Substitutions in a nanobody designed against kinesin light chain

Target, kinesin light chain from sordariomyceta: MLTSIGNLASTFWKQGRWEEAEKLNIRVLEARKTKLGANHPDTLVSMGNLASTYRIQGRWKEAEKLEVQALEMSKMKLGTDHPDTLASMNDLAGIYWDSTRFEEAKTLMRHCVQLRGVRLGDKHLDYLSAAKTLARWES

Starting nanobody, numbered sequentially along the chain: QVQLQESGGGLVQAGGSLRLSCAASGNDLSLDVMGWYRQAPGKEREFVAAIAPNGGTNYADSVKGRFTISRDNAKNTVYLQMNSLKPEDTAVYYCASIQDGYWGQGTQVTVSS

Backbone model:
């Protein structure tokens, strides 16, 4: 049930229906906090999904708050080089970039690219995407 | 590399209209969600409007009903039609390719009372 609502929110997000995606993501996040706990990996994913919606709306402070929480908890629960932790790193760096915090964005993305290279390899799509982004930011 | 170039800014009287354009250029150009943002002197950059590739749009409350974002995918261009302009709309307006982190250099819009 919660996964189906999360999938609908993702569909709305891709269709540009960001207010609808936000409402669904808030419902999923609150339900997962209640059912699974604030530290559960699925709850952390829901934090990231909501942050992504806030980011596109230019609500960078709200996005940062959620993504920092998700990142710190992911480091504790899953480890600093876990793919989900690195996804949070990548997303937080993007929030910093969009809000003109360029050096913070570059520092975090460099770390993400390094760890993705070690963990996933230099042919993995997630590594290549982060490396391309970093190269663009540093050019 | 992708470059975004805004145009159409200028000085306008309150109640007037302007149309901003954002032309994208570069090799292997791919535009996803595009947006307009603005930054007034002494203020943080803020969201104005965004448009998805399928045409879905979202607007900041302060501009809803007055501004219209549109895109011409064949020309790789995004537009912002700004009507009923107010002095508080005065800002540098930036075009962005949001998921890829490309930003334009900005175009100044000044609305006099």
């Amino acid at each position: 049930m919660l996964t189906s609502i999360g999938n609908l929110a993702s569909t709305f997000w891709k269709q540009g229906r960001w207010e609808e995606a936000e409402k669904l993501n808030i419902r999923v996040l609150e339900a997962r906090k209640t059912k699974l706990g604030a530290n559960h990996p699925d709850t952390l994913v829901s934090m990231g999904n909501l942050a992504s919606t806030y980011r596109i709306q230019g609500r960078w402070k709200e996005a940062e708050k959620l993504e920092v929480q998700a990142l710190e908890m992911s480091k504790m629960k899953l480890g600093t080089d876990h793919p989900d932790t690195l996804a949070s790193m990548n997303d937080l760096a993007g929030i910093y970039w969009d809000s003109t915090r360029f050096e913070e964005a570059k520092t975090l993305m460099r770390h993400c690219v390094q760890l993705r290279g070690v963990r996933l390899g230099d042919k993995h799509l997630d590594y290549l995407s982060a490396a391309k982004t970093l190269a663009r930011w540093e050019s | 590399q992708v470059q975004l170039q805004e145009s159409g800014g200028g000085l306008v009287q309150a109640g007037g209209s302007l149309r901003l354009s954002c032309a994208a250029s570069g090799n292997d150009l791919s535009l996803d969600v595009m947006g307009w943002y603005r930054q007034a002197p002494g203020k943080e950059r803020e969201f104005v409007a965004a448009i998805a590739p399928n045409g879905g749009t979202n607007y900041a409350d302060s501009v809803k009903g007055r501004f219209t974002i549109s895109r011409d995918n064949a020309k790789n261009t995004v537009y912002l039609q700004m009507n009923s302009l107010k002095p508080e709309d005065t800002a540098v307006y930036y075009c962005a390719s949001i998921q890829d982190g490309y930003w334009g250099q900005g175009t100044q819009v000044t609305v006099s009372s």

All structures and outcomes below are computed predictions, plausible but untested by experiment.

(1) The first candidate carries Gly101→Ser in the binder's CDR3 loop, where glycine only grazes target Arg136. It ranks higher than the starting design and becomes the baseline. Serine forms hydrogen bonds with target Arg55 and Asp98. These may contribute, though the gain could also come from replacing flexible glycine with a small side chain that steadies the loop.

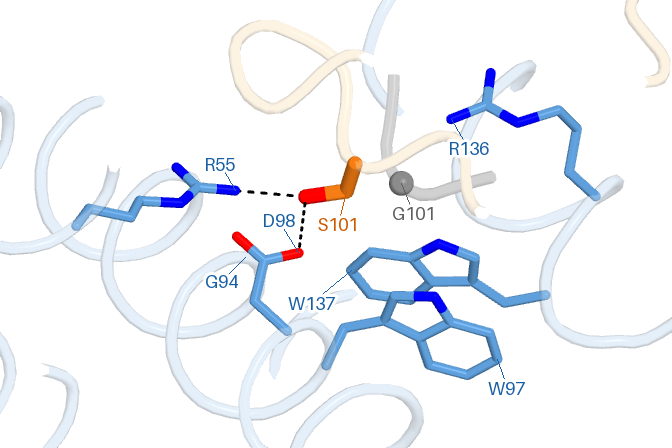
Gly101→Ser, with the old residue in gray, the new one in orange and target Arg55, Gly94, Trp97, Asp98, Arg136 and Trp137 in blue. The close-ups each come from a single predicted structure, whose polar contacts are dashed; only those that persist from model to model count as bonds in the text.

(2) Ser101→Ile replaces the serine bonded to target Arg55 and Asp98 with a branched hydrophobic residue. Predicted affinity is far lower, and serine stays. Isoleucine lies against target Arg55, Gly94, Trp97 and Trp137, and its backbone hydrogen-bonds to the tryptophans, but the serine's bonds are gone. Elsewhere, binder Asp61 approaches the like charge of target Glu19, suggesting that the added bulk shifts the whole binder unfavorably.

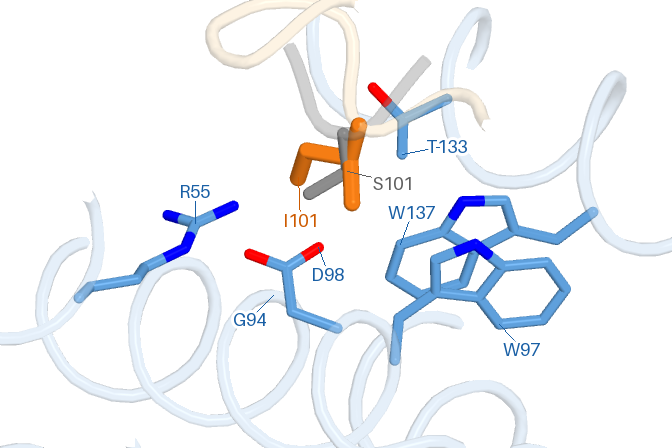
Ser101→Ile with target Arg55, Gly94, Trp97, Asp98, Thr133 and Trp137.

(3) This candidate combines Ala50→Pro and Ala52→Gln in CDR2 with Ser101→Lys. Binder Ala50 rests on target Trp18, Ala52 lightly touches target Lys14, Gln15, Gly16 and Trp18, and Ser101 bonds to target Arg55 and Asp98. The combination ranks far lower and is dropped. No reliable binding arrangement emerges, so new contacts cannot be assigned. Proline may distort the backbone, or the longer side chains may crowd the interface, but no single substitution can be blamed.

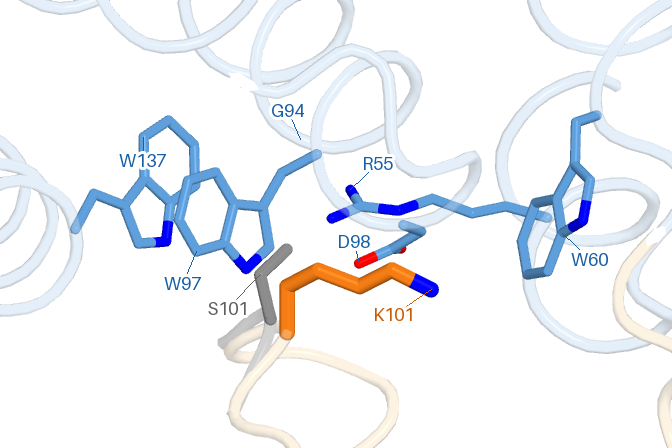
Ser101→Lys, laid onto the baseline pose, with target Arg55, Trp60, Gly94, Trp97, Asp98 and Trp137.

(4) Leu31→Asp in CDR1 accompanies Ala52→Thr and Thr57→Ala in CDR2. Binder Leu31 has no persistent target contact, Ala52 skims the target around Lys14 and Trp18, and Thr57 brushes target Gly16. Predicted affinity is higher, and all three substitutions enter the baseline. Thr52 settles against target Lys14 and Trp18, while Asp31 still lacks a steady partner and Ala57 scarcely reaches target Gln15 and Gly16. Hydrogen bonds involving backbone atoms also appear from binder Asn58, Ile98 and Ser101 to target Gly16, Arg55 and Arg136, respectively. Threonine's closer fit is a plausible cause, although it is not tested alone.

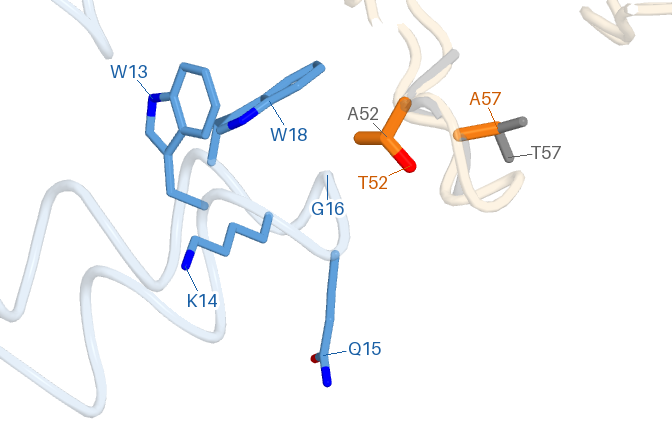
Ala52→Thr and Thr57→Ala with target Trp13, Lys14, Gln15, Gly16 and Trp18.

(5) Gln99→Met changes a CDR3 residue in marginal contact with target Trp13. The ranking is about the same, so the baseline keeps glutamine. Methionine packs against Trp13, but binder Ile98 loses its packing and backbone hydrogen bond with target Arg55. The gain and loss may cancel.

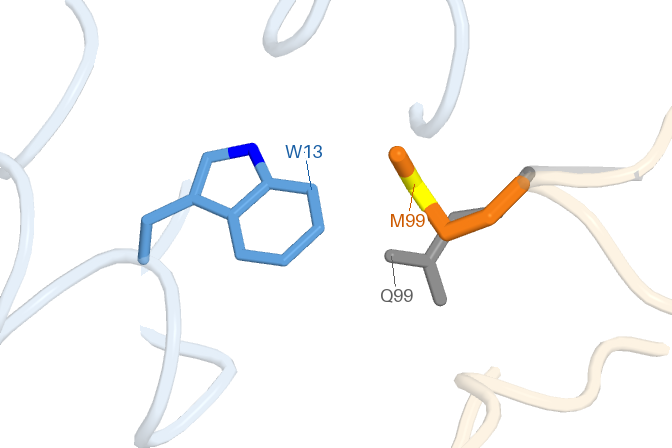
Gln99→Met beside target Trp13.

(6) Asn58→Asp alters a CDR2 residue that lies on target Trp18 and hydrogen-bonds to target Glu19 and the Gly16 backbone. Predicted affinity is essentially unchanged, and asparagine is retained. Aspartate keeps the Trp18 contact but loses the hydrogen bonds, and both it and binder Asp61 sit near the negative Glu19. These contacts do not explain why the substitution is tolerated.

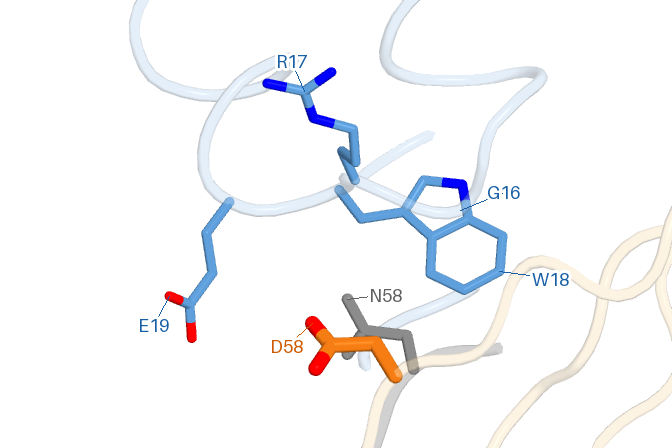
Asn58→Asp with target Gly16, Arg17, Trp18 and Glu19.

(7) Gly56→Phe adds an aromatic ring in CDR2, where glycine just reaches target Gln15 and Gly16. The candidate ranks about level with the baseline and is not adopted. The ring leans on Gln15 while binder Thr52 loses its packing with target Trp18, so one contact is probably traded for another.

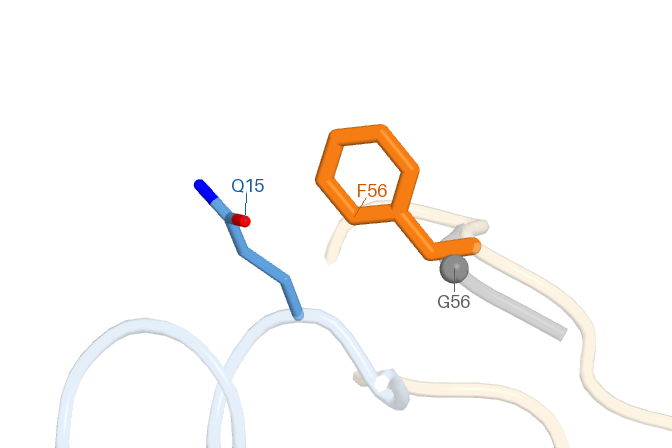
Gly56→Phe beside target Gln15.

(8) Ala50→Gln, Thr52→Glu and Tyr102→Gln are made together. Binder Ala50 and Thr52 both contact target Trp18, Thr52 also meets target Lys14, and Tyr102 in CDR3 lies against target Arg136. Predicted affinity is much lower, and the baseline stands. The binder cannot be placed on the target with confidence. Long polar side chains may fit poorly beside Trp18, and losing the tyrosine ring may add to the cost, but these effects are not separated.

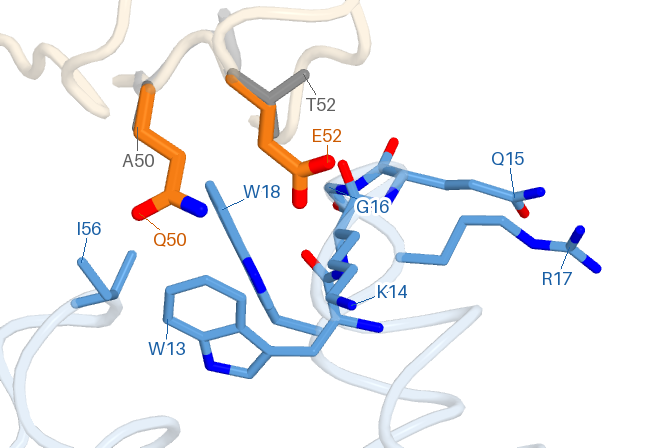
Thr52→Glu and Ala50→Gln, laid onto the baseline pose, with target Trp13 through Trp18 and Ile56.

(9) Ser101→Ala removes the hydroxyl that bonds to target Arg55 and Asp98, at a residue whose backbone bonds to target Arg136. The ranking hardly moves, and serine remains. Alanine preserves the Arg136 bond, while the hydroxyl's bonds and the backbone bond from binder Ile98 to target Arg55 disappear. Given the glycine and isoleucine results, having a small side chain here seems to matter more than having a hydroxyl.

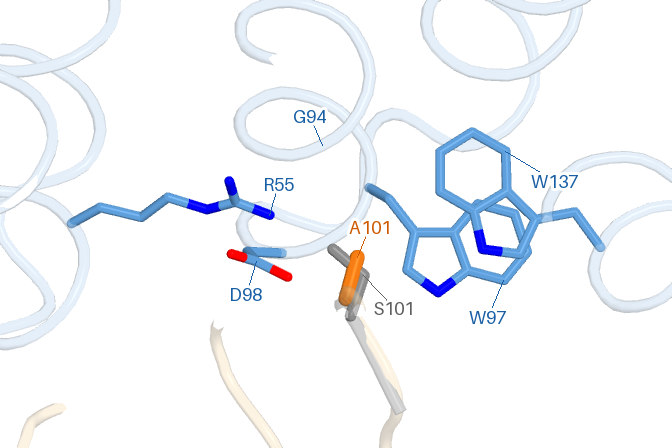
Ser101→Ala with target Arg55, Gly94, Trp97, Asp98 and Trp137.

(10) Gln99→Arg introduces a positive charge where glutamine grazes target Trp13. Predicted affinity is similar, and the substitution is not kept. Arginine finds no stable partner, and binder Ile98 again loses its contacts with target Arg55. Since glutamine, methionine and arginine rank alike, this side chain probably contributes little.

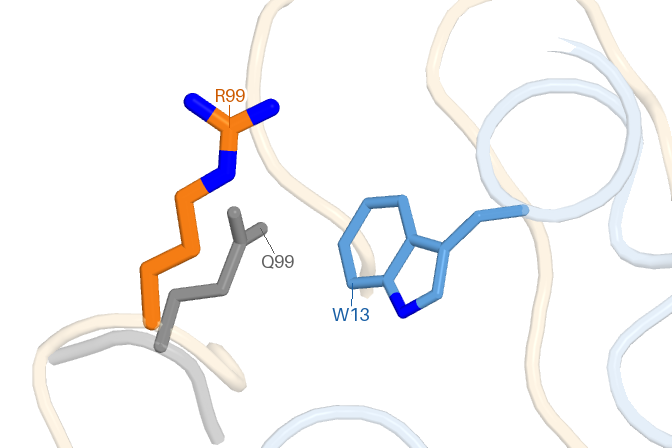
Gln99→Arg beside target Trp13.

(11) Ile98→Pro changes a CDR3 residue that packs against target Arg55 and Ile56 and bonds to Arg55 through its backbone. The candidate ranks higher and becomes the baseline. Proline keeps the backbone bond and the Ile56 contact but no longer packs against Arg55, and binder framework residue Tyr37 gains packing with Ile56. The proline ring may hold the loop in a suitable shape and allow a closer fit around this hydrophobic target residue.

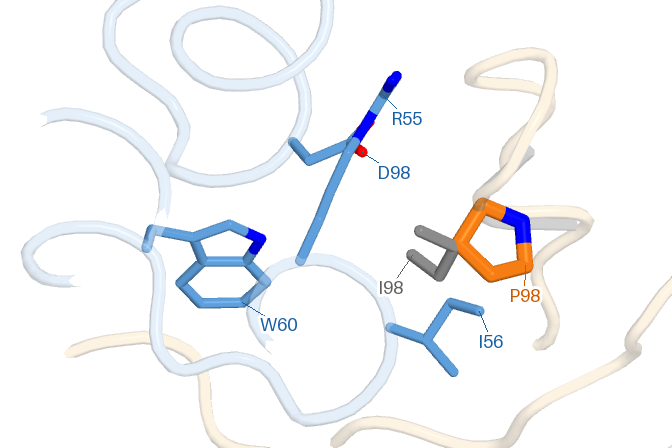
Ile98→Pro with target Arg55, Ile56, Trp60 and Asp98.

(12) Thr52→Ile replaces a residue that, in the current baseline, rests on target Trp18 and hydrogen-bonds to the target Lys14 backbone. Predicted affinity is lower, so threonine stays. Isoleucine contacts target Gln15 instead. Binder Glu44 gains a salt bridge with target Lys61, and binder Phe47 and Gln99 gain packing with target Trp18 and Trp13. However, binder Tyr37 and Arg45 lose packing with target Ile56 and Thr100, and Pro98 loses its bond to target Arg55. A larger side chain without a hydroxyl probably seats the binder less well.

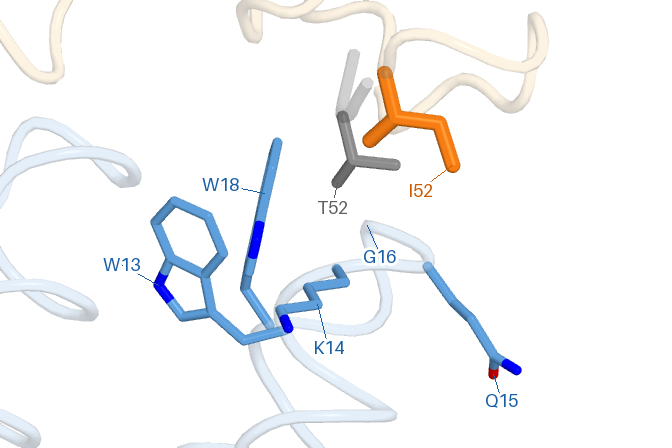
Thr52→Ile with target Trp13, Lys14, Gln15, Gly16 and Trp18.

(13) This candidate carries Val33→Ala in CDR1 with Pro98→Leu and Ser101→Gly. Binder Val33 contacts target Trp13 and Ile56, Pro98 engages target Arg55 and Ile56, and Ser101 bonds to target Arg55, Asp98 and Arg136. It ranks far lower and is discarded. No dependable pose is obtained. Reduced packing around Ile56 and a more flexible CDR3 would fit the earlier results, though each substitution's share is unknown.

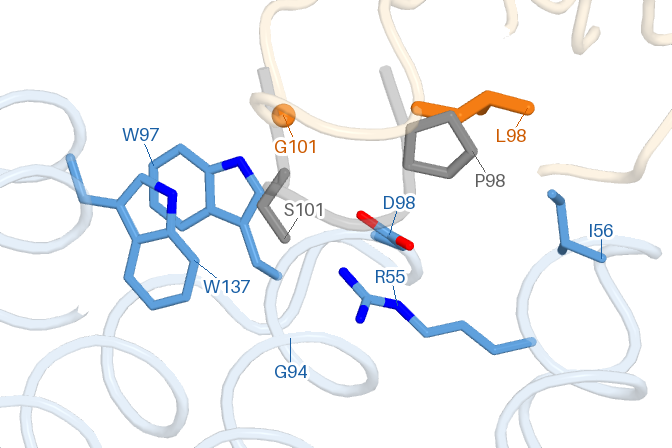
Ser101→Gly and Pro98→Leu with target Arg55, Ile56, Gly94, Trp97, Asp98 and Trp137.

(14) Ala57→Thr restores the starting residue where alanine lightly touches target Gln15 and Gly16. There is no appreciable change in predicted affinity, and alanine is retained. Threonine makes the same faint contacts. This suggests that the gain in candidate 4 comes from Thr52, Asp31 or both, with the contacts pointing toward Thr52.

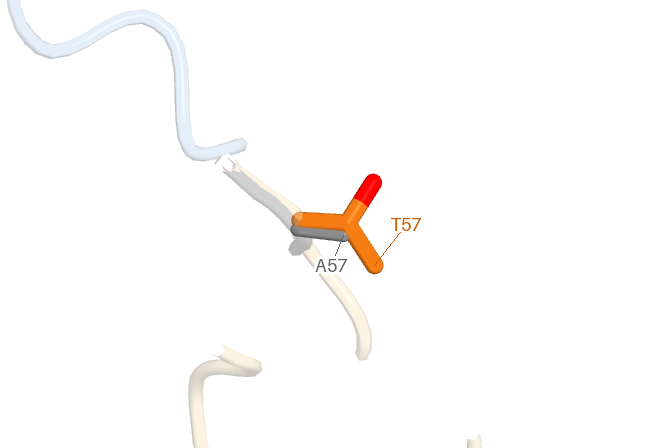
Ala57→Thr, with no target residue close enough to be drawn.

(15) Tyr102→Trp enlarges the aromatic side chain lying against target Arg136. The candidate ranks roughly equal to the baseline, which keeps tyrosine. Tryptophan contacts target Lys132 as well as Arg136, and binder Ser101 gains a hydrogen bond to the target Gly94 backbone, but binder Arg45 loses its packing with target Thr100. Either ring appears to serve here.

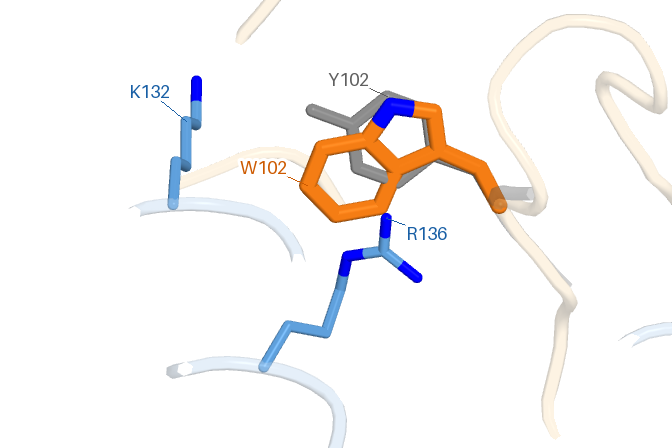
Tyr102→Trp with target Lys132 and Arg136.

The best design is candidate 11, which carries Leu31→Asp, Ala52→Thr, Thr57→Ala, Ile98→Pro and Gly101→Ser. It ranks far higher than the starting nanobody, and its interface is predicted with confidence.

Final sequence: QVQLQESGGGLVQAGGSLRLSCAASGNDLSDDVMGWYRQAPGKEREFVAAITPNGGANYADSVKGRFTISRDNAKNTVYLQMNSLKPEDTAVYYCASPQDSYWGQGTQVTVSS

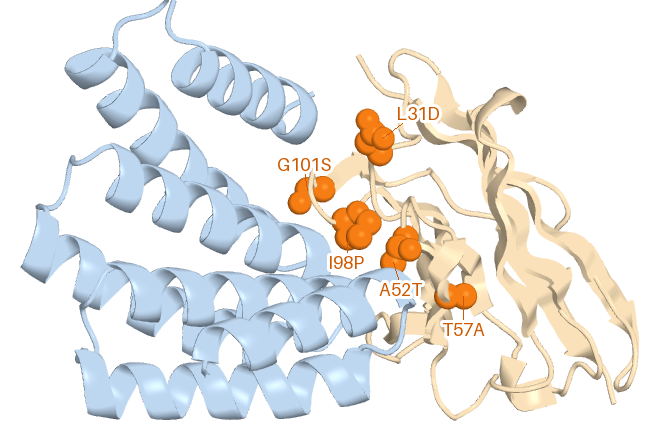
The final complex, with the target in pale blue, the binder in pale orange and side chains that differ from the start as orange spheres.

The predictions favor compact binder side chains at three sites on this target. Around target Lys14 and Trp18, they favor threonine over isoleucine at binder position 52, alongside Ala50. At target Arg55 and Ile56, they favor proline at position 98, with binder Val33 and Tyr37 also packing against Ile56. Between target Arg55, Asp98 and Arg136, they favor serine or alanine at position 101 over glycine or isoleucine. Binder framework residues Tyr37, Arg45, Phe47 and Trp103 carry further modelled contacts with target Gln57, Trp60, Asp98 and Thr100, although alternatives there are untested.

Position 102 accepts tyrosine or tryptophan against target Arg136, and binder positions 56, 57, 58 and 99 tolerate the substitutions tried. The predictions disfavor combinations that put proline or long polar residues beside target Trp18, or that trim Val33 while loosening CDR3. Added bulk brings no predicted benefit in these candidates, even where it creates new contacts.